Researcher: How does the starting antibody Fv sit on its target, a BON domain-containing protein from Burkholderiaceae?

Target: MAGAHAQMAGSDAEPTTAVSGTADKKALKAANRKFQKTVMRSLSQTRGLDASNILVVARGAVVTLAGSVPKAEQVELAVSTARAVSGVSEVRNDLTIRPEGL

Starting design: VH: QVQLVQSGAEVKKPGSSVKVSCKASGGSFSDSFISWVRQAPGQGLEYLGEVLVIFNLINYNKKFKGRVTITADKSTSTAYMELSSLRSEDTAVYYCARGEWDPKVPDSEMEYWGQGTMVTVSS VL: DVVMTQSPLSLPVTLGQPASISCRSSQSLVKGDDDNYLNWFQQRPGQSPRRLIYKASNRASGVPDRFSGSGSGTDFTLKISRVEAEDVGVYYCMQEVQNELTFGQGTKLEIK

Predicted starting complex, target first:
Amino acid sequence: MAGAHAQMAGSDAEPTTAVSGTADKKALKAANRKFQKTVMRSLSQTRGLDASNILVVARGAVVTLAGSVPKAEQVELAVSTARAVSGVSEVRNDLTIRPEGL
Amino acid sequence: QVQLVQSGAEVKKPGSSVKVSCKASGGSFSDSFISWVRQAPGQGLEYLGEVLVIFNLINYNKKFKGRVTITADKSTSTAYMELSSLRSEDTAVYYCARGEWDPKVPDSEMEYWGQGTMVTVSS
Amino acid sequence: DVVMTQSPLSLPVTLGQPASISCRSSQSLVKGDDDNYLNWFQQRPGQSPRRLIYKASNRASGVPDRFSGSGSGTDFTLKISRVEAEDVGVYYCMQEVQNELTFGQGTKLEIK
């Protein structure tokens, strides 16, 4: 149910049942990619935020925002938005500020 | 019961400035987008800019080349729009509009509108 | 800039009949999340604008179900299934794909 396997609102985390180590890793990667897409969708929907240069990286419930935004105030908006997504326990900010036209 | 009440009509000379206020009541002012839109007589709607109050995140319509200044005062729950270097073509009704910002609940853009403020620019 | 073009600009309609208003954008209103960032507003004579539709097809709170929105990408439609006298006014589309918001020119709906 991860990545292409899951459609959801709310929590995307699920317990892993008994599977081989390779299958567990593939399922975890797929769940992680789906989680990243959920966070990216939330950022893309957010008014006042230029998310076109934001990269979302998720490792479990920890989300890192990388890339850039054109205004410093958008960093706070992006972090608050990502933190509000169901299942996010921590947001790490690696965003830089790159003003439009530079 | 969200309400937006704007300051009264103004008559201004070319080259001067006007500052319109928009006092909000109900809901959380800090968690608001306050947008400014104008309408010249017999014309359509034109976006001027907005502020997301909690982060003081301000976006402007670049058409105005810095003539528009938007601010918000949390202590009075009041947003302001100032237009400088007034011209006769700035004669319009100026509206404020409020949307709620909530990262968990999508989309409340321009849900509530003030009554409008007529600004007349004439010599 | 995203240019929004409405048609028709003037729409006389017989009471009780359907009405349809078109809005076309100069570029796609879809971001990376597949939503269409298009809103519809109504302005009755002498009143402030009122939001009718957000994200192309969602009715705002308190908007009658005779109003519906559809479309995607660059082409959007507002429909009124049965026009009532209270529907007289000007209708605007507005894009929200860029932070600099832009409106269409407006469509004036009148009863014949």
């Amino acid at each position: 149910m991860a990545g292409a396997h899951a459609q959801m609102a709310g929590s995307d985390a699920e317990p892993t049942t008994a599977v081989s180590g390779t299958a567990d890793k593939k399922a975890l990667k797929a769940a992680n990619r789906k989680f990243q897409k959920t966070v990216m969708r939330s950022l893309s929907q957010t008014r006042g935020l230029d998310a076109s240069n934001i990269l979302v990286v998720a490792r479990g419930a920890v989300v890192t925002l990388a890339g850039s935004v054109p205004k410093a105030e958008q960093v706070e908006l992006a972090v608050s938005t990502a933190r509000a997504v169901s299942g996010v326990s921590e947001v790490r900010n690696d965003l830089t500020i790159r003003p439009e036209g530079l | 019961q969200v309400q937006l009440v704007q300051s009264g009509a103004e008559v201004k000379k070319p080259g001067s400035s006007v500052k319109v206020s928009c006092k909000a009541s109900g809901g959380s002012f800090s968690d608001s987008f306050i947008s400014w839109v104008r309408q010249a007589p017999g014309q359509g709607l034109e976006y001027l800019g907005e502020v997301l109050v909690i982060f003081n995140l301000i976006n402007y319509n670049k058409k105005f080349k810095g003539r528009v200044t938007i601010t918000a005062d949390k202590s009075t729950s009041t947003a302001y729009m100032e237009l400088s270097s007034l011209r006769s073509e700035d004669t319009a009704v100026y509206y404020c509009a409020r949307g709620e910002w909530d990262p968990k609940v999508p989309d409340s853009e321009m849900e509530y509108w003030g009554q409008g403020t007529m600004v007349t620019v004439s010599s | 800039d995203v240019v929004m073009t409405q048609s028709p600009l003037s729409l006389p309609v017989t009471l009780g009949q359907p009405a349809s208003i078109s809005c076309r954008s100069s570029q796609s209103l879809v971001k990376g999340d597949d939503d269409n960032y298009l809103n519809w507003f109504q302005q009755r004579p002498g009143q402030s604008p009122r939001r009718l539709i957000y994200k192309a097809s969602n009715r705002a709170s308190g908007v009658p179900d005779r109003f519906s929105g559809s479309g995607s990408g660059t082409d959007f439609t507002l429909k009124i299934s049965r026009v009532e006298a209270e529907d007289v006014g000007v209708y605007y589309c507005m894009q929200e794909v860029q932070n600099e918001l832009t409106f269409g020119q407006g469509t004036k709906l009148e009863i014949k």

Modeller: The heavy chain (HC) meets target loop residue Arg47 with Phe33, Ser35, Glu109 and a salt bridge from Glu50. HC Leu52, Phe55 and Trp101 lie against the target helix around Leu77, while the light chain (LC) reaches another helix around target Gln45. Numbering is sequential along each chain. None of these binders has been made or assayed, so structures and outcomes alike are predictions.

Researcher: What does the first step, LC L101A, do?

Modeller: It ranks far worse, so the start remains the incumbent. The leucine only grazes target Arg47, yet with alanine no reliable binding arrangement emerges. So faint a contact does not explain the drop.

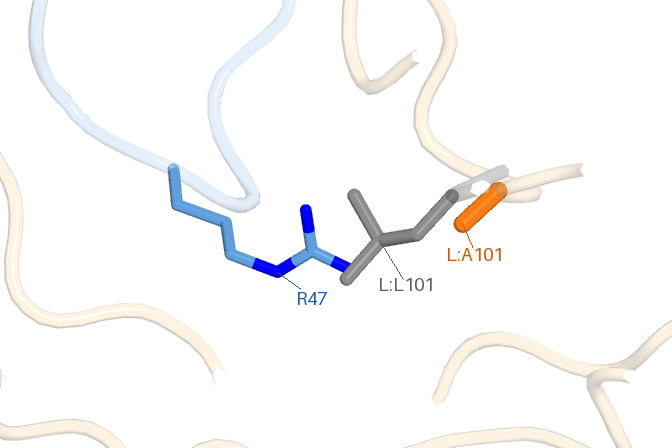
LC L101A near target Arg47, with the old side chain gray, the new one orange and target residues blue. Throughout, dashed lines are the polar contacts of just the one model drawn; the text follows the consensus of the predictions, so the two can differ.

Researcher: And LC D35S?

Modeller: This ranks better and is carried forward. Aspartate hydrogen-bonds to target Gln45, whereas serine has no lasting contact, and LC Asp33 also leaves target Ser44. Removing charge from an acidic loop may help, but the contacts show no reason for the gain.

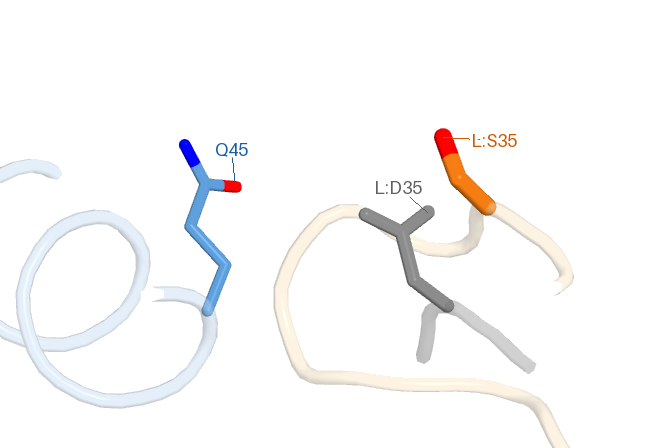
LC D35S beside target Gln45.

Researcher: What about HC F33E?

Modeller: It ranks far worse. Phenylalanine rests against target Arg47, and the glutamate variant cannot be placed with confidence. The arginine probably needs a flat ring here more than an opposite charge.

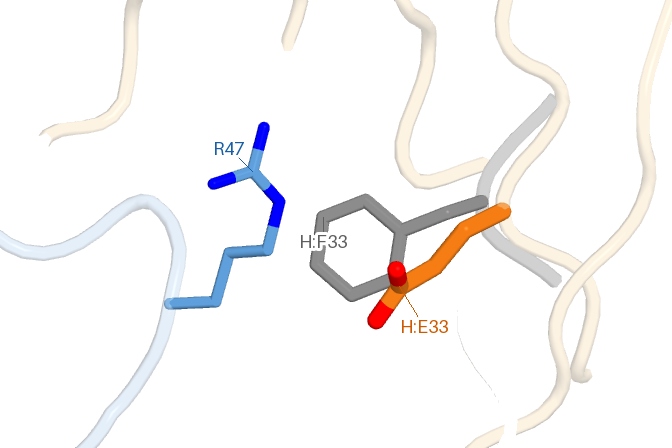
HC F33E, overlaid on the earlier design's pose, with target Arg47.

Researcher: How does HC F55H fare?

Modeller: It is predicted to weaken binding greatly. Phenylalanine covers target Glu76, Leu77 and Ser80; with histidine, the Fv has no convincing placement. A smaller, more polar ring may suit that helix face poorly.

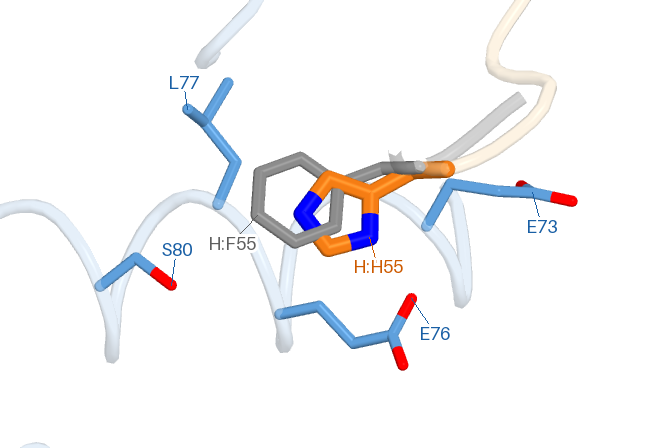
HC F55H, overlaid on the earlier design's pose, with target Glu73, Glu76, Leu77 and Ser80.

Researcher: And HC E109L?

Modeller: It ranks better and becomes the incumbent. By this stage the glutamate both lies against target Arg47 and forms a salt bridge with it; leucine keeps only the packing. With HC Glu50 available as a partner, a second acid may not repay the cost of shedding its water.

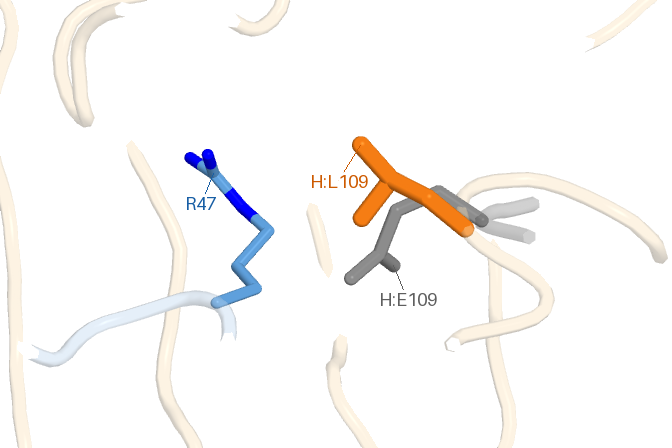
HC E109L beside target Arg47.

Researcher: What happens with HC F33S/I58V?

Modeller: The pair ranks far worse. Serine replaces ring packing on target Arg47 with a hydrogen bond, while valine keeps the backbone bond to target Lys71. HC Leu52, HC Trp101 and LC Asn99 lose contacts too. The missing ring is the likelier cause, though this step cannot separate the mutations.

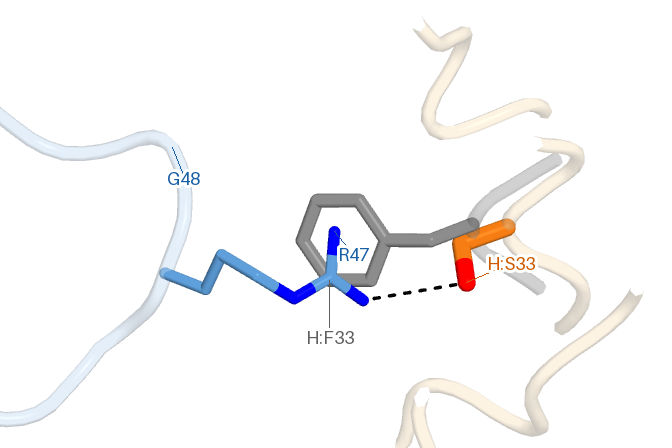
HC F33S with target Arg47 and Gly48.

Researcher: And HC D107S with LC L101Q?

Modeller: The ranking hardly moves, so neither is kept. Serine gives up aspartate's packing on target Arg47 and its hydrogen bond to that residue's backbone, while glutamine packs there as leucine does. LC Asn99 also loses its backbone bond to the arginine, with no evident net cost.

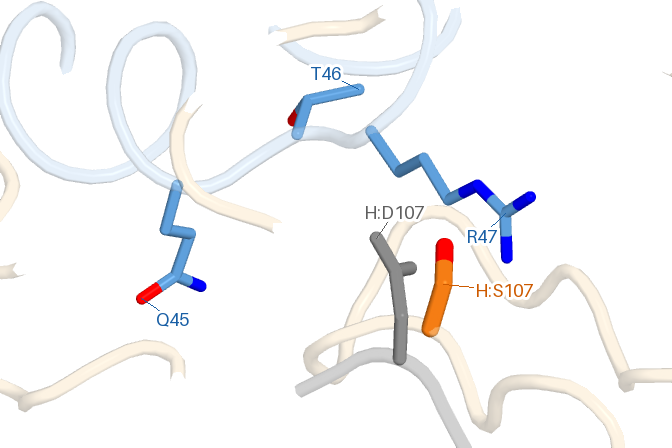
HC D107S with target Gln45, Thr46 and Arg47.

Researcher: Does HC N56D matter?

Modeller: It ranks about level with the incumbent. Either side chain merely brushes target Glu73, perhaps too lightly for the added negative charge to count.

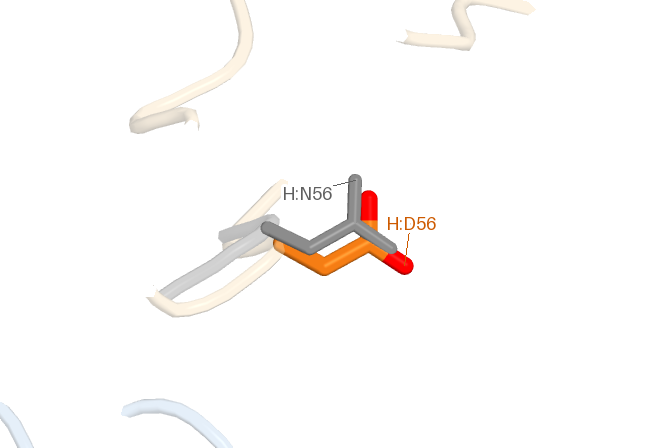
HC N56D, with no target residue close enough to draw.

Researcher: What of HC P106H?

Modeller: Predicted binding is essentially unchanged, and proline stays. Histidine leans on target Gln45, which proline scarcely reaches, so added contact need not bring a gain.

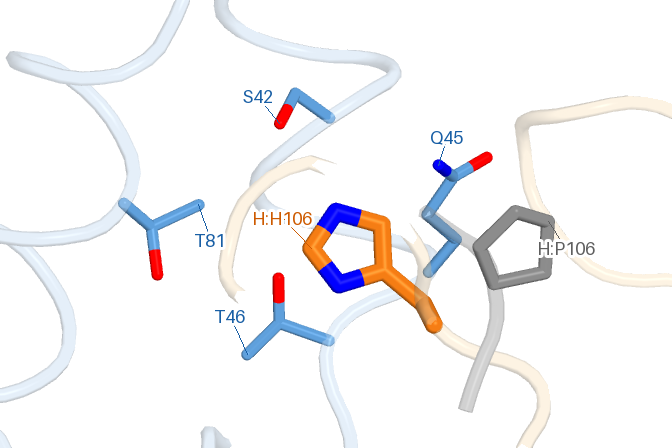
HC P106H with target Ser42, Gln45, Thr46 and Thr81.

Researcher: How about HC D107G with LC L101A?

Modeller: Together they are predicted to strengthen binding, and both are kept. Glycine drops aspartate's contacts with target Arg47, and alanine only skims that residue where leucine packs against it. Meanwhile LC Glu96 gains a backbone hydrogen bond to the arginine, LC Lys31 and Asp33 engage target Gln45, and LC Asn99 stops packing against target Gly48.

Smaller side chains may let the loops settle differently. LC L101A alone ranks far worse in the starting design, so its effect seems to depend on the glycine, the mutations already kept, or both.

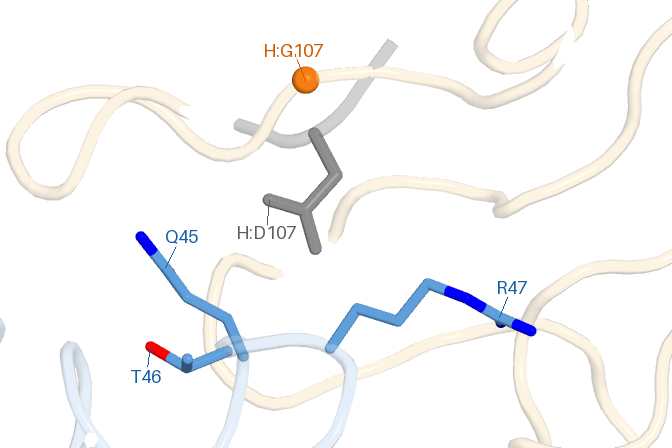
HC D107G with target Gln45, Thr46 and Arg47.

Researcher: What does LC D33P do?

Modeller: It ranks about the same and is set aside. Aspartate's packing and backbone hydrogen bond with target Gln45 give way to proline resting on target Arg41, apparently an even trade.

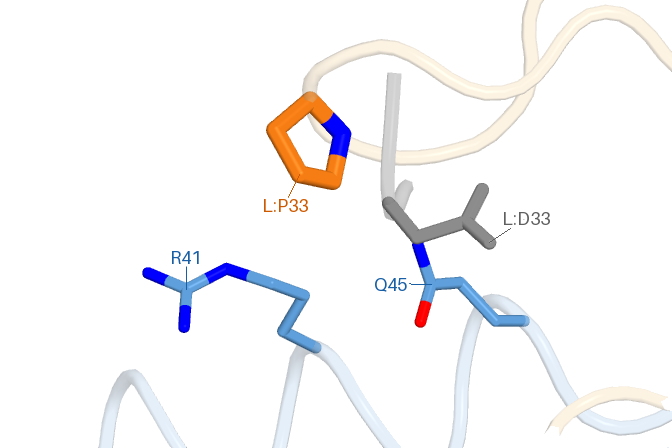
LC D33P, with the old binder overlaid on the new pose, near target Arg41 and Gln45.

Researcher: And HC F55V?

Modeller: That ranks worse. Valine still touches target Glu76 and Leu77 but misses Ser80, and LC Asp33 loses its backbone bond to target Gln45. Being nonpolar seems insufficient without the ring's reach.

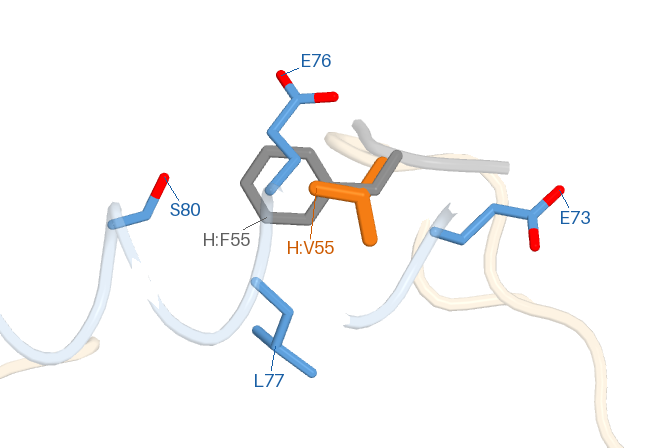
HC F55V with target Glu73, Glu76, Leu77 and Ser80.

Researcher: What about HC F55Y with LC D33Q?

Modeller: The combination is predicted to weaken binding. Tyrosine retains phenylalanine's contacts and adds a hydrogen bond to target Ser80, but HC Trp101 loses touch with that serine. The glutamine sits against target Arg41 in place of Gln45. The hydroxyl may disturb nearby packing, though either mutation could be responsible.

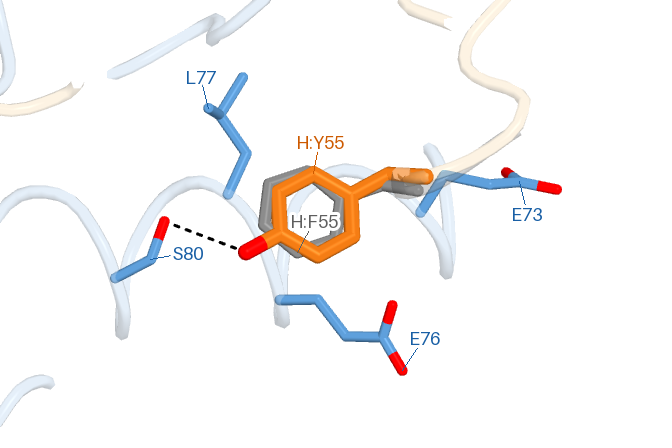
HC F55Y with target Glu73, Glu76, Leu77 and Ser80.

Researcher: How does HC L52K compare?

Modeller: It ranks far worse. Lysine lies against target Leu77 as leucine does, but HC Trp101 parts from target Ser80. The likely cost is a positive charge on a hydrophobic patch close to target Arg47.

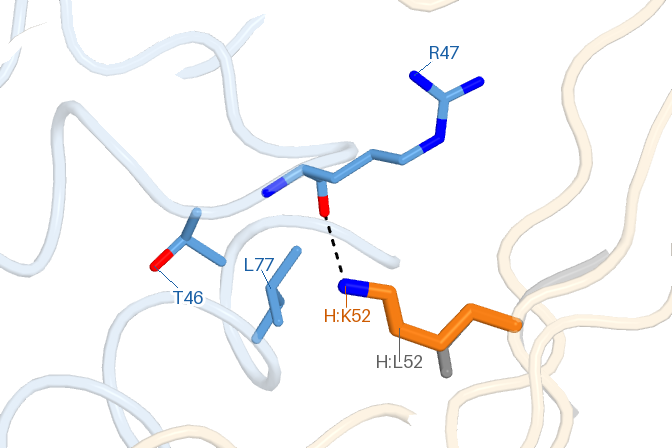
HC L52K with target Thr46, Arg47 and Leu77.

Researcher: And LC D33R/N99T?

Modeller: It roughly ties with the incumbent, which stays. The new arginine approaches the like charge of target Arg41, and LC positions 31 and 33 let go of target Gln45. Threonine keeps the backbone bond to target Arg47 but loses asparagine's bond to Gly48. The contacts do not explain why this costs so little.

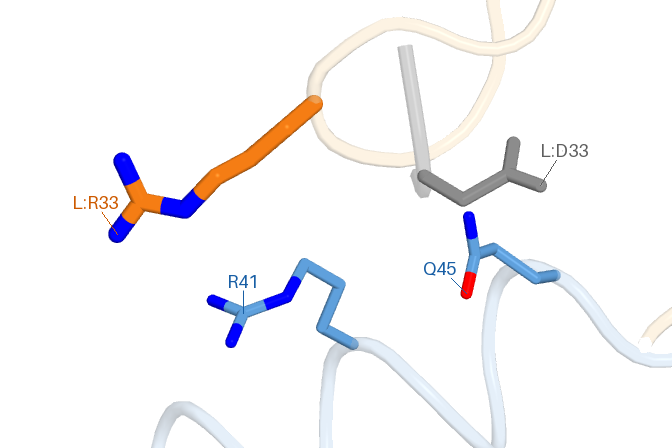
LC D33R with target Arg41 and Gln45.

Researcher: What comes of HC L109W with LC D33Q?

Modeller: This step is predicted to weaken binding sharply. Tryptophan still meets target Arg47, but LC Glu96 and Gln98 lose their backbone bonds to it, even as Glu96 gains a salt bridge. LC Gln33 hydrogen-bonds to target Arg41 instead of Gln45, which LC Lys31 also leaves. Crowding by tryptophan is plausible, but LC D33Q is never assessed alone.

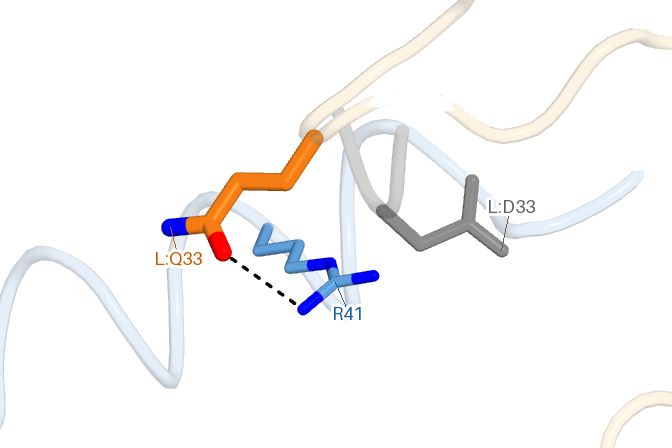
LC D33Q, with the old binder overlaid on the new pose, near target Arg41.

Researcher: And LC G32R?

Modeller: The ranking holds steady, so glycine remains. It barely reaches target Arg41 and Gln45, while arginine settles against target Ser44 to no apparent benefit.

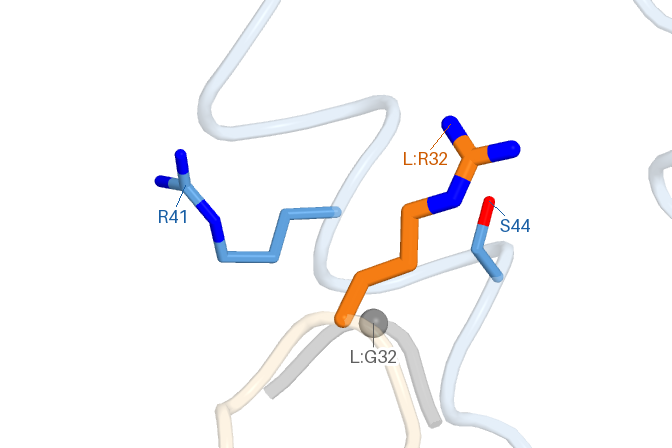
LC G32R with target Arg41 and Ser44.

Researcher: What does HC I58V do alone?

Modeller: It ranks much the same and is not kept. Both residues bond to target Lys71 through their backbone, which probably makes the side chain secondary. That points to HC F33S as the cause of the earlier pair's large drop.

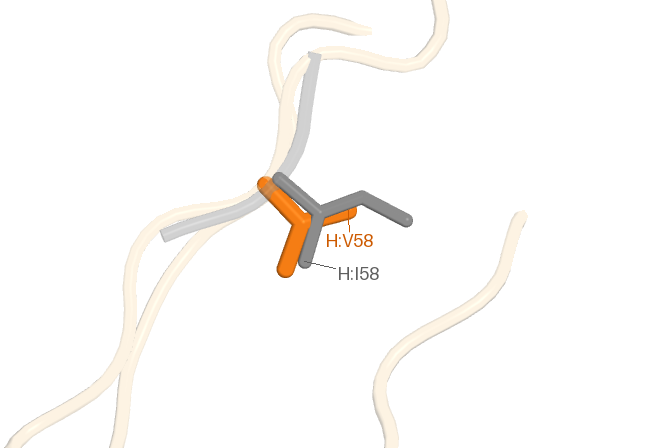
HC I58V, with no target residue near enough to show.

Researcher: Which design ranks best overall?

Modeller: The one carrying HC D107G/E109L and LC D35S/L101A. It ranks far better than the start, with a confidently predicted interface.

Its sequence: VH: QVQLVQSGAEVKKPGSSVKVSCKASGGSFSDSFISWVRQAPGQGLEYLGEVLVIFNLINYNKKFKGRVTITADKSTSTAYMELSSLRSEDTAVYYCARGEWDPKVPGSLMEYWGQGTMVTVSS VL: DVVMTQSPLSLPVTLGQPASISCRSSQSLVKGDDSNYLNWFQQRPGQSPRRLIYKASNRASGVPDRFSGSGSGTDFTLKISRVEAEDVGVYYCMQEVQNEATFGQGTKLEIK

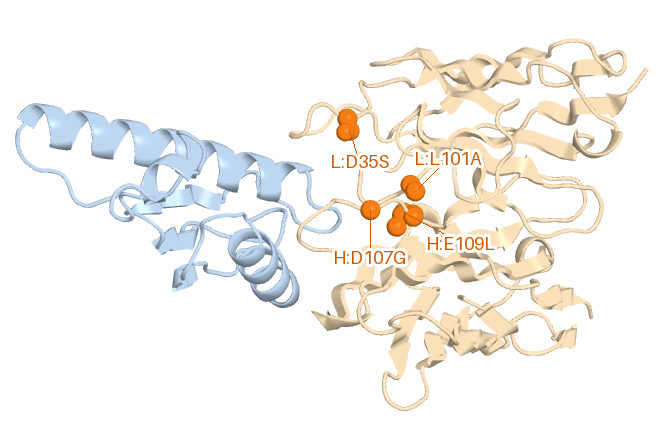
The whole final complex, target pale blue and binder pale orange, with side chains that differ from the start as orange spheres.

Researcher: So what does this target want from a binder?

Modeller: The predictions favor enclosing target Arg47 with a ring at HC Phe33, an acid at HC Glu50, a moderately sized nonpolar side chain at HC Leu109, and backbone hydrogen bonds from LC Glu96, Gln98 and Asn99. In that setting they prefer small residues at HC 107 and LC 101 together. Around target Leu77, they favor hydrophobic cover from HC Leu52, Phe55 and Trp101, although Trp101, like Glu50, is never varied.

HC 56, 58 and 106 and LC 32 tolerate the mutations tried. The predictions argue against polar replacements at HC 33, lysine at HC 52, smaller or more polar residues at HC 55, and probably great bulk at HC 109.